Designing a minibinder for an Imm50 family immunity protein

The target is an Imm50 family immunity protein from an unclassified Pseudomonas, possibly a single domain of it. The site comprises a stretch of beta strand and nearby loops. All structures here are computed, and every stated effect on binding comes from calculation rather than experiment.

Target sequence: MKYWNDFEGSVFFNMVFSRLVEIDEVKLFSLSVDNNASVLTLAFNIKELPDRPPLKWKEFNSCRIGVSCSEVSDLSVKNIPTTSLLKVKIEPHGSRFRISVGAADSIIEFTAAYLRLHDPSVYVALDDIED

Starting binder, 94 residues: GNEDYLKFDPDEPQTFPFHLDPELDIDNLSVTVTIYDEDGNELDTYEVEVDDETGELTVDVPPYEDEDKITVVVNIYQDGEIVLQLTLILRKNN

The predicted pose of the binder on its target:
């Protein structure tokens, strides 16, 4: 899978982004694991900003998306990344998906049957402008 | 760290090690753990120290014999803002 635009649940994403947005580098904001339901939920801060924002949205400089993953197996977590840019890879794995979110020393990997994109949200992060 | 987060028994004490990226400014981090019952009521809340040399922290979850499900939320703050949230929803084995 190459684009966030291709996810199940991407209708609103496709309304607020006029272009294809590659699945690539993110910052991890949250990781949630439900052991009995075999559900894993991730929230990412992405570098891309919506270019067709709804009129109701105030000014923003940051965008966050969520992915829920169902029927999760083979979860591996090696160092939880906090502020590093992480590469997201989502590849076919038989009839399922293999997901990795990681950098050199930090990785979250798992297999899931179903993936769903949550609607993007926007916010103002305190200034990251360098002098 | 141990990757068996999908298998947990809340009748036993559990220890979850986490390793944060050591390139963070650890002096400005604070970590809280809040544990909720199945109805969302708070069972406990406490602060956890981060090893300022390694980025390591340990979340100790005591046993809750009367609970079928607990939710453990680890909030990592930098400069008063949450920069990372880890959630474990832990249920008794079937």
């Amino acid at each position: 899978m190459k684009y966030w635009n291709d996810f199940e649940g991407s209708v609103f994403f496709n309304m607020v982004f006029s272009r294809l947005v590659e699945i690539d580098e993110v910052k991890l904001f949250s990781l949630s694991v439900d052991n009995n339901a075999s559900v894993l939920t991730l929230a990412f801060n992405i570098k891309e900003l919506p270019d067709r924002p709804p009129l109701k949205w105030k000014e923003f400089n940051s965008c966050r998306i969520g992915v829920s993953c169902s029927e999760v197996s083979d979860l591996s977590v090696k160092n939880i990344p906090t502020t590093s840019l992480l590469k997201v890879k989502i590849e076919p794995h038989g009839s399922r998906f293999r997901i990795s979110v990681g950098a050199a020393d930090s990785i979250i990997e798992f297999t899931a049957a179903y993936l769903r994109l949550h609607d993007p949200s926007v916010y103002v992060a305190l200034d990251d402008i360098e002098d | 760290g141990n990757e068996d987060y999908l298998k947990f028994d809340p009748d036993e004490p559990q220890t979850f090690p986490f390793h944060l990226d050591p390139e963070l400014d650890i002096d400005n981090l604070s970590v809280t753990v809040t544990i909720y019952d199945e109805d969302g009521n708070e069972l406990d809340t406490y602060e956890v120290e981060v090893d300022d040399e390694t980025g390591e922290l340990t979340v100790d979850v005591p046993p809750y014999e009367d609970e079928d499900k607990i939710t453990v939320v680890v909030n990592i703050y930098q400069d008063g803002e949450i920069v990372l949230q880890l959630t474990l929803i832990l249920r008794k084995n079937n």

At the start, the binder's sixth strand pairs with the target strand around Phe29 to Val33, while its first strand and the following loop lie along target Asn79 to Ser84. Each variant makes edits to the best binder so far, the incumbent, and is compared with it.

Problem: What happens with L6V, in the N-terminal loop, and H19E, in the first strand?

Solution: The variant underperforms in silico and is dropped. Binder Leu6 rests against target Val33, Asn35 and Leu75, while His19 meets target Asn79 and forms a backbone hydrogen bond with Ile80. The variant has no reliable pose, so either the shorter valine or the new charge could be responsible.

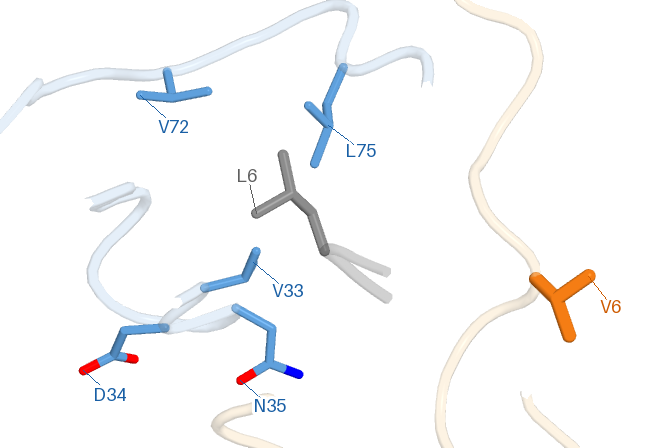
L6V overlaid on the earlier pose near target Val33, Asn35 and Leu75, with the old side chain gray, the new one orange and target residues blue. Here and below, any dashes link polar atoms that lie close in one sampled model; the text counts only contacts that most of the models share.

Problem: How does L84E, in the sixth strand, fare?

Solution: It is predicted to be severely damaging and is discarded. Binder Leu84 nestles against target Leu28, Phe29 and Thr82. Glutamate yields no dependable pose, plausibly because burying a charge in this largely nonpolar patch is costly.

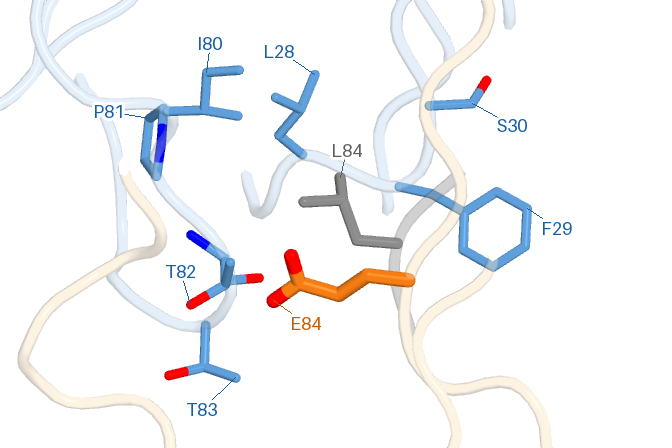
L84E overlaid on the earlier pose near target Leu28, Phe29 and Thr82.

Problem: What about L84R together with the loop edit L20T?

Solution: This variant is expected to be a much weaker binder, so the incumbent stays. Both original leucines touch target Thr82, and without them no convincing complex emerges. Arginine at 84 may suit the patch no better than glutamate, though the accompanying edit prevents a clean verdict.

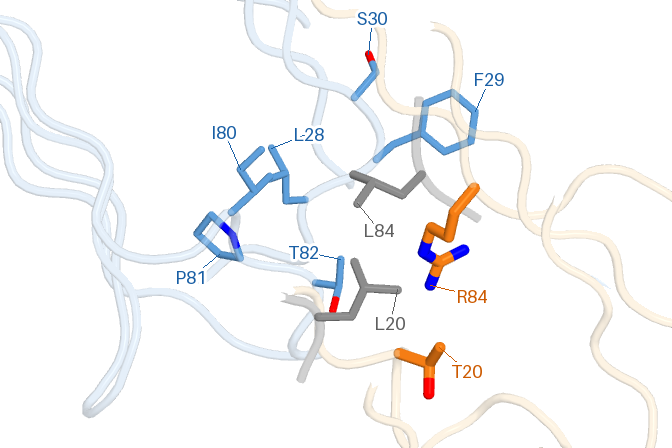
L84R and L20T with target Leu28, Phe29, Ile80 and Thr82.

Problem: What comes of I82D, L84I and I89Y, all in the sixth strand?

Solution: The trio underperforms badly in silico and is rejected. Binder Ile82 and Leu84 cover target Phe29, while Ile89 lies against target Asp34 and pairs its backbone with Val33 and Asn35. The new pose is uncertain. Aspartate beside an aromatic ring is one suspect, but the edits cannot be separated.

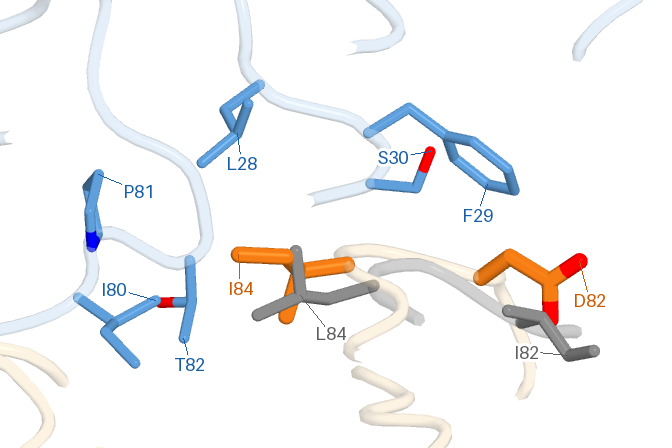
L84I and I82D with target Leu28, Phe29 and Thr82.

Problem: What does L86F do in the same strand?

Solution: The model expects a weaker binder, and leucine stays. Binder Leu86 touches target Ile80, whereas phenylalanine reaches both Ile80 and Leu31. The added contact does not explain the loss, although the rigid ring may fit awkwardly.

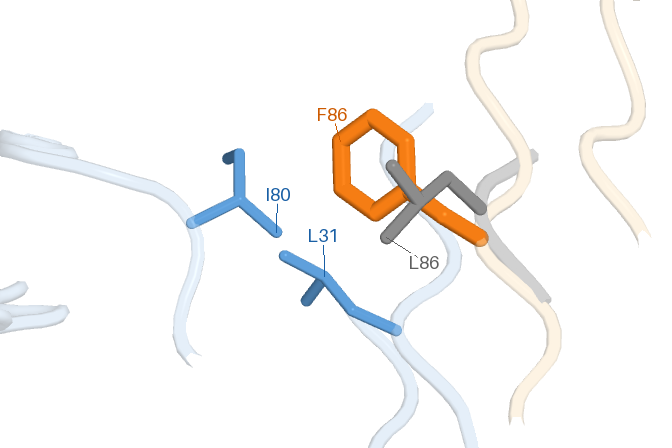
L86F with target Leu31 and Ile80.

Problem: And L86E at that position?

Solution: This edit is predicted to be highly damaging and is not kept. Leucine's contact with target Ile80 gives way to a complex that cannot be placed reliably. A carboxylate probably sheds too much water here without finding a polar partner.

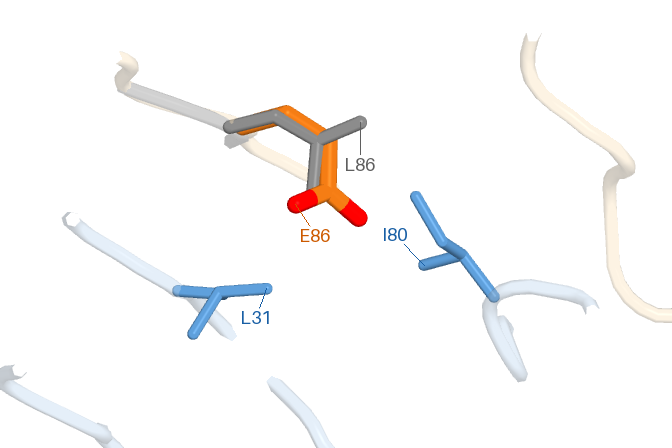
L86E overlaid on the earlier pose near target Leu31 and Ile80.

Problem: How do the loop edits Y5F and D21E perform?

Solution: They outperform the incumbent in silico, and both carry forward. Binder Tyr5 touches target Val77, while Phe5 moves to Val33 and Leu75. Binder Asp21 hydrogen-bonds only to target Ser84. Glu21, one carbon longer, keeps that bond, adds others to Thr82 and the backbone of Thr82 and Thr83, lies against Pro81, and pairs its backbone with Ile80. This network is a likely contributor, though neither edit is tested alone.

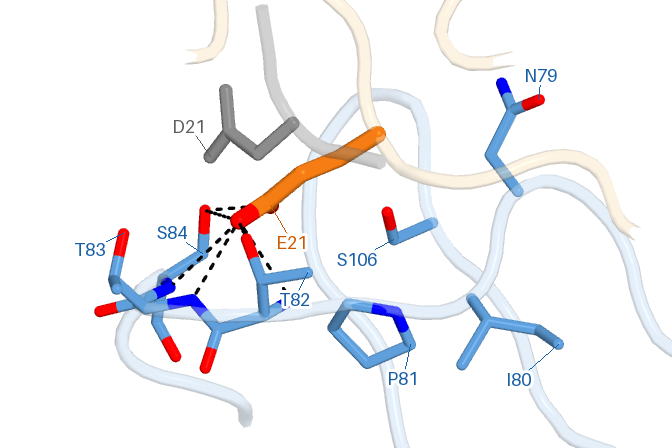
D21E with the target loop from Asn79 to Ser84.

Problem: What is the effect of E3V, near the N-terminus, with E81L, in the sixth strand?

Solution: The pair is predicted to be tolerated, with no clear gain, so the incumbent stands. Binder Glu3 has no lasting target contact, and Val3 only grazes target Asn35. Binder Glu81 brushes target Leu126, a contact Leu81 lacks. These side chains appear too peripheral to matter much.

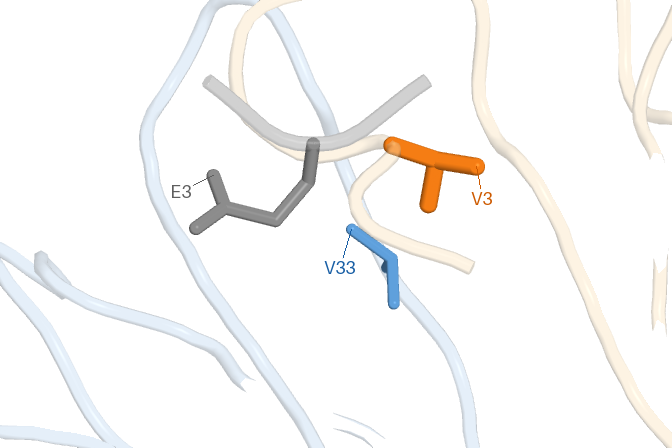
E3V near target Val33, with the old binder overlaid on the new pose.

Problem: What follows from E21L and R91Y, both in loops?

Solution: The variant probably underperforms in silico and is set aside. Binder Leu21 keeps the backbone bond to target Ile80 and touches Asp105, but loses glutamate's other hydrogen bonds. Binder Tyr91 lies against target Asn35 and Asn36, giving up arginine's salt bridge to Asp34. Either polar loss could contribute.

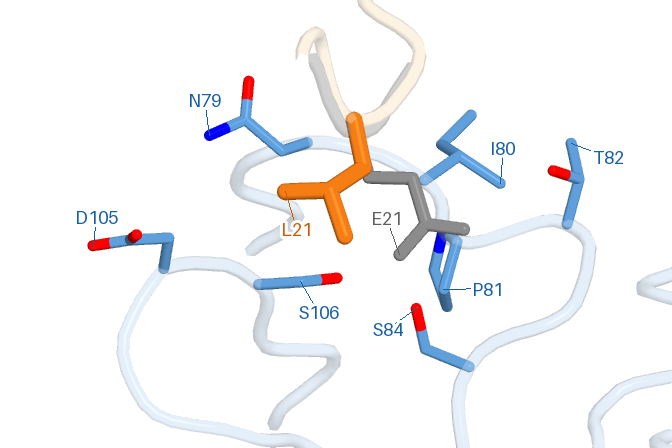
E21L with target Ile80, Thr82, Ser84 and Asp105.

Problem: How do the loop edits E3F and E23N fare with Q85R in the sixth strand?

Solution: Together they are predicted to be advantageous, giving a new incumbent. Unlike Glu3, binder Phe3 settles against the target, at Val33, Asp34, Asn35, Ser38, Val72 and Leu75, while binder Phe5 leaves Val33. Position 23 stays out of steady contact. Binder Arg85 retains the backbone bonds to target Phe29 and Leu31 and also touches Ser30. The ring's coverage of nonpolar surface is the likeliest explanation, but it is not isolated.

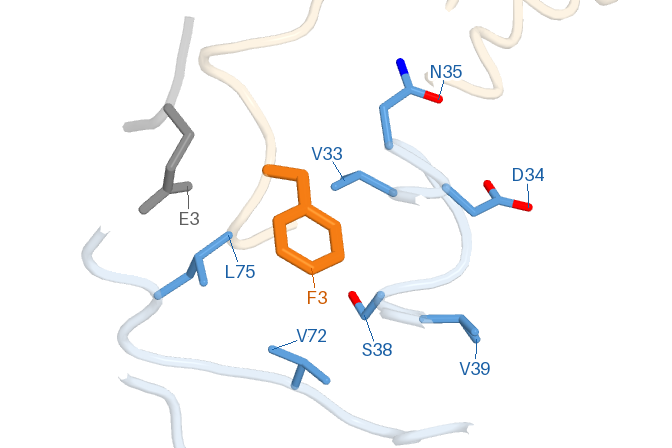
E3F with target Val33, Asn35, Val72 and Leu75, the old binder overlaid on the new pose.

Problem: What does E21R do on its own?

Solution: A far weaker binder is expected, and glutamate remains. Binder Arg21 forms a salt bridge with target Asp105 and still bonds to Ile80 and Ser84, but loses the hydrogen bonds to Thr82 and Thr83. This loop seems to want a well-placed hydrogen-bond acceptor, which a new charge pair does not replace.

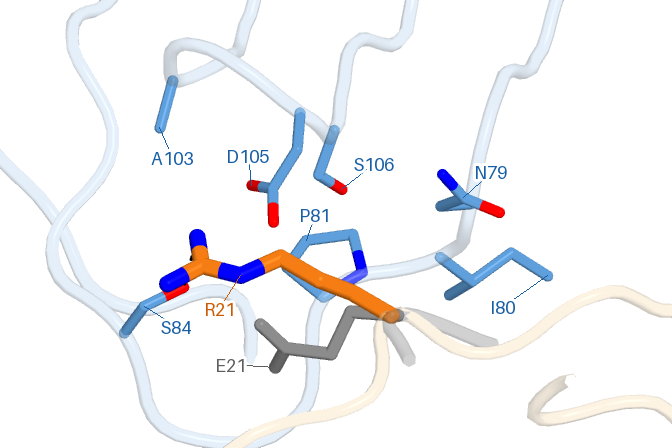
E21R with target Ile80, Ser84 and Asp105.

Problem: What about the loop edits L6M and L20V combined with L88I in the sixth strand?

Solution: In silico the variant underperforms by a wide margin and is discarded. Binder Leu6 rests on target Val33 and Asn35, with a backbone bond to the latter, whereas Met6 only skims them. Binder Leu20 contacts target Ile80 and Thr82, but Val20 just brushes Thr82. Position 88 grazes target Val33 either way. Binder Asn2 and Phe3 also lose contacts, suggesting a loosened N-terminal loop.

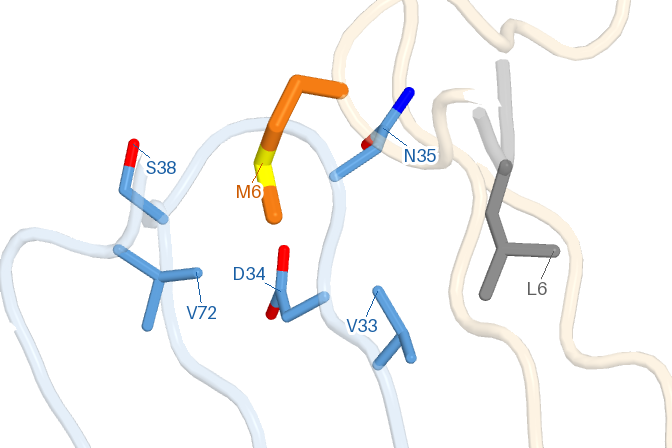
L6M near target Val33 and Asn35, with the old binder overlaid on the new pose.

Problem: How do L20S, T87S and R91S, three edits to serine, turn out?

Solution: They are predicted to be very damaging, and none is kept. Binder Ser20 makes only glancing contact with target Asn79 and Ile80. Binder Ser87 preserves threonine's backbone bonds to target Leu31 and Val33 and its contact with Ser32. Binder Ser91 still touches target Asn36 but loses the bonds to Asp34 and Asn35. The visible losses point toward positions 20 and 91, without distinguishing them.

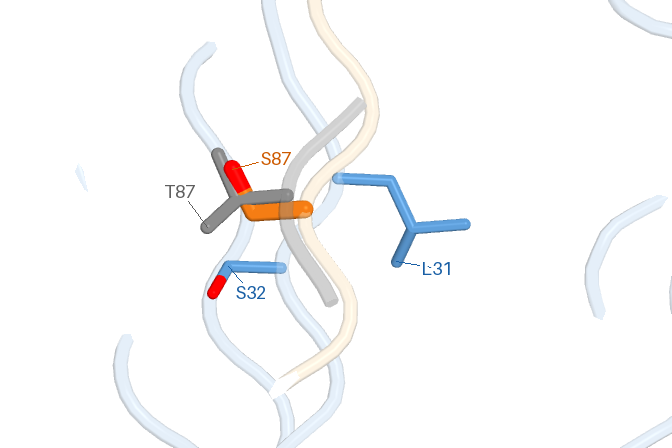
T87S with target Leu31 and Ser32.

Problem: What happens with L90P, just past the sixth strand?

Solution: It is expected to give a stronger binder and joins the incumbent. Binder Leu90 leans on target Asn35, while Pro90 only brushes Asn35 and Asn36. Binder Leu88 gains contact with target Val33, but Arg91 loses its salt bridge to Asp34, which therefore appears dispensable. The contacts do not clearly explain the gain; proline may steady the end of the strand.

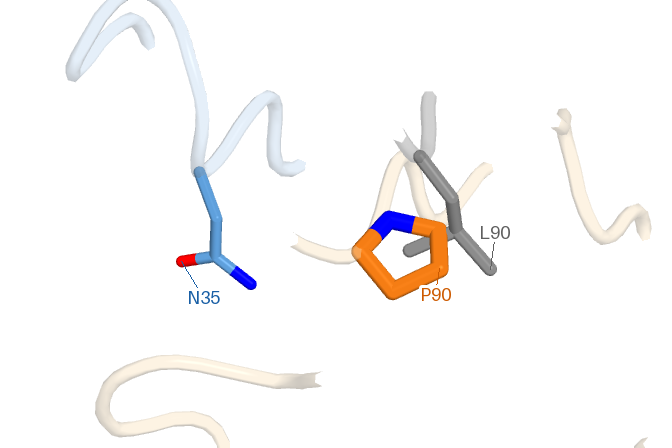
L90P with target Asn35.

Problem: How does I89Q, at the end of that strand, compare?

Solution: It is predicted to be tolerated without benefit, so isoleucine stays. Binder Gln89 makes the same backbone bonds to target Val33 and Asn35 and the same contact with Asp34. The backbone probably does most of the work here.

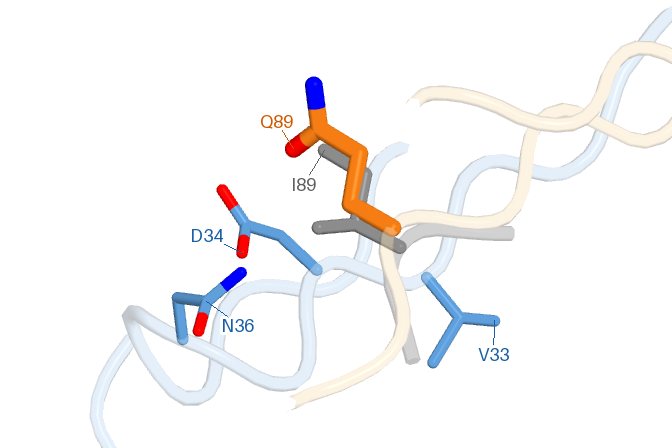
I89Q with target Val33, Asp34 and Asn36.

Problem: What results from L20V with Q78M, in the fifth strand, and R85I, in the sixth?

Solution: The variant roughly matches the incumbent in silico and is not adopted. Binder Val20 has only light contact with target Asn79, Ile80 and Thr82, and position 78 grazes target Thr83 as before. Binder Ile85 keeps the strand pairing and adds contact with target Phe29. Unless effects cancel, Arg85 is replaceable, and L20V alone is unlikely to explain the earlier large loss alongside L6M and L88I.

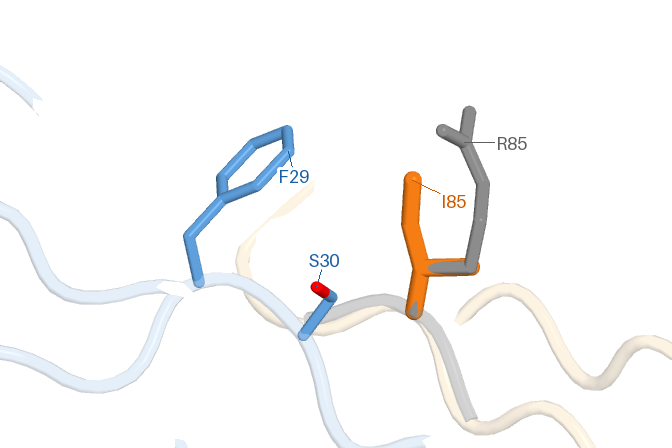
R85I with target Phe29 and Ser30.

Problem: What does L86I do in the sixth strand?

Solution: Predicted binding is essentially unchanged, and leucine is retained. Binder Leu86 by now touches target Leu31 and Ile80, while Ile86 keeps only Ile80. Taken with the phenylalanine and glutamate variants, this suggests a preference for a medium-sized aliphatic side chain.

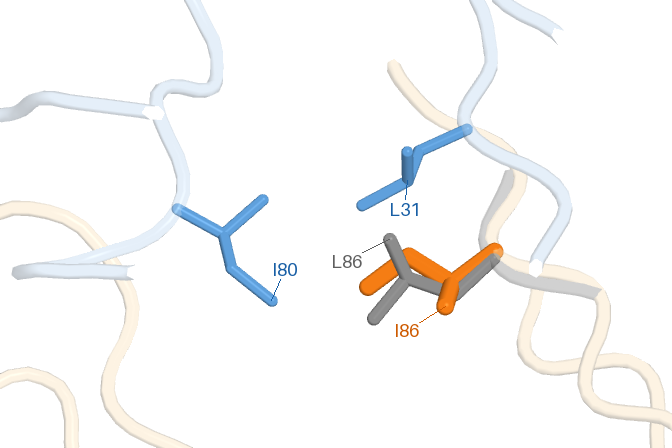
L86I with target Leu31 and Ile80.

The overall best design carries E3F, Y5F, D21E, E23N, Q85R and L90P. It far outperforms the start in silico, with a confidently predicted interface.

Final sequence: GNFDFLKFDPDEPQTFPFHLEPNLDIDNLSVTVTIYDEDGNELDTYEVEVDDETGELTVDVPPYEDEDKITVVVNIYQDGEIVLRLTLIPRKNN

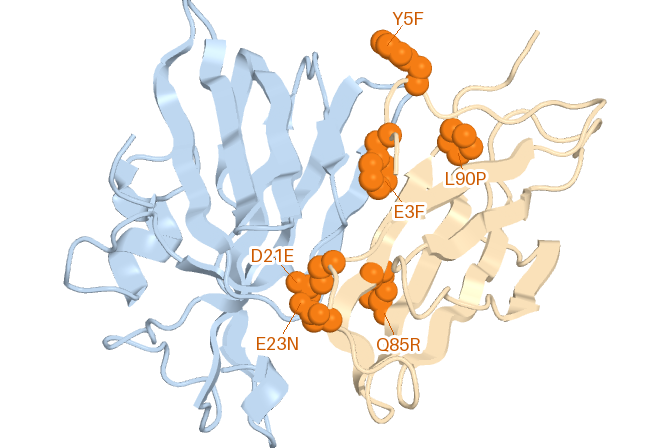
The whole final complex, with the target pale blue, the binder pale orange and side chains that differ from the start as orange spheres.

For this target, the predictions favor a binder strand that pairs through positions 85, 87 and 89 with the target backbone from Phe29 to Asn35, with some freedom in the side chains at 85 and 89. They favor leucine at binder position 84 against target Leu28 and Thr82, leucine or isoleucine at 86 against target Ile80, and glutamate at 21 to hydrogen-bond with target Thr82 to Ser84. On the less direct evidence of combined edits, they also favor phenylalanine at 3 over target Val33 and Leu75, leucine at 6, and nonpolar residues at 20 and 82. Proline suits position 90. The changes they disfavor are charge at 84 or 86, phenylalanine at 86, and trading the Glu21 network for a salt bridge to target Asp105.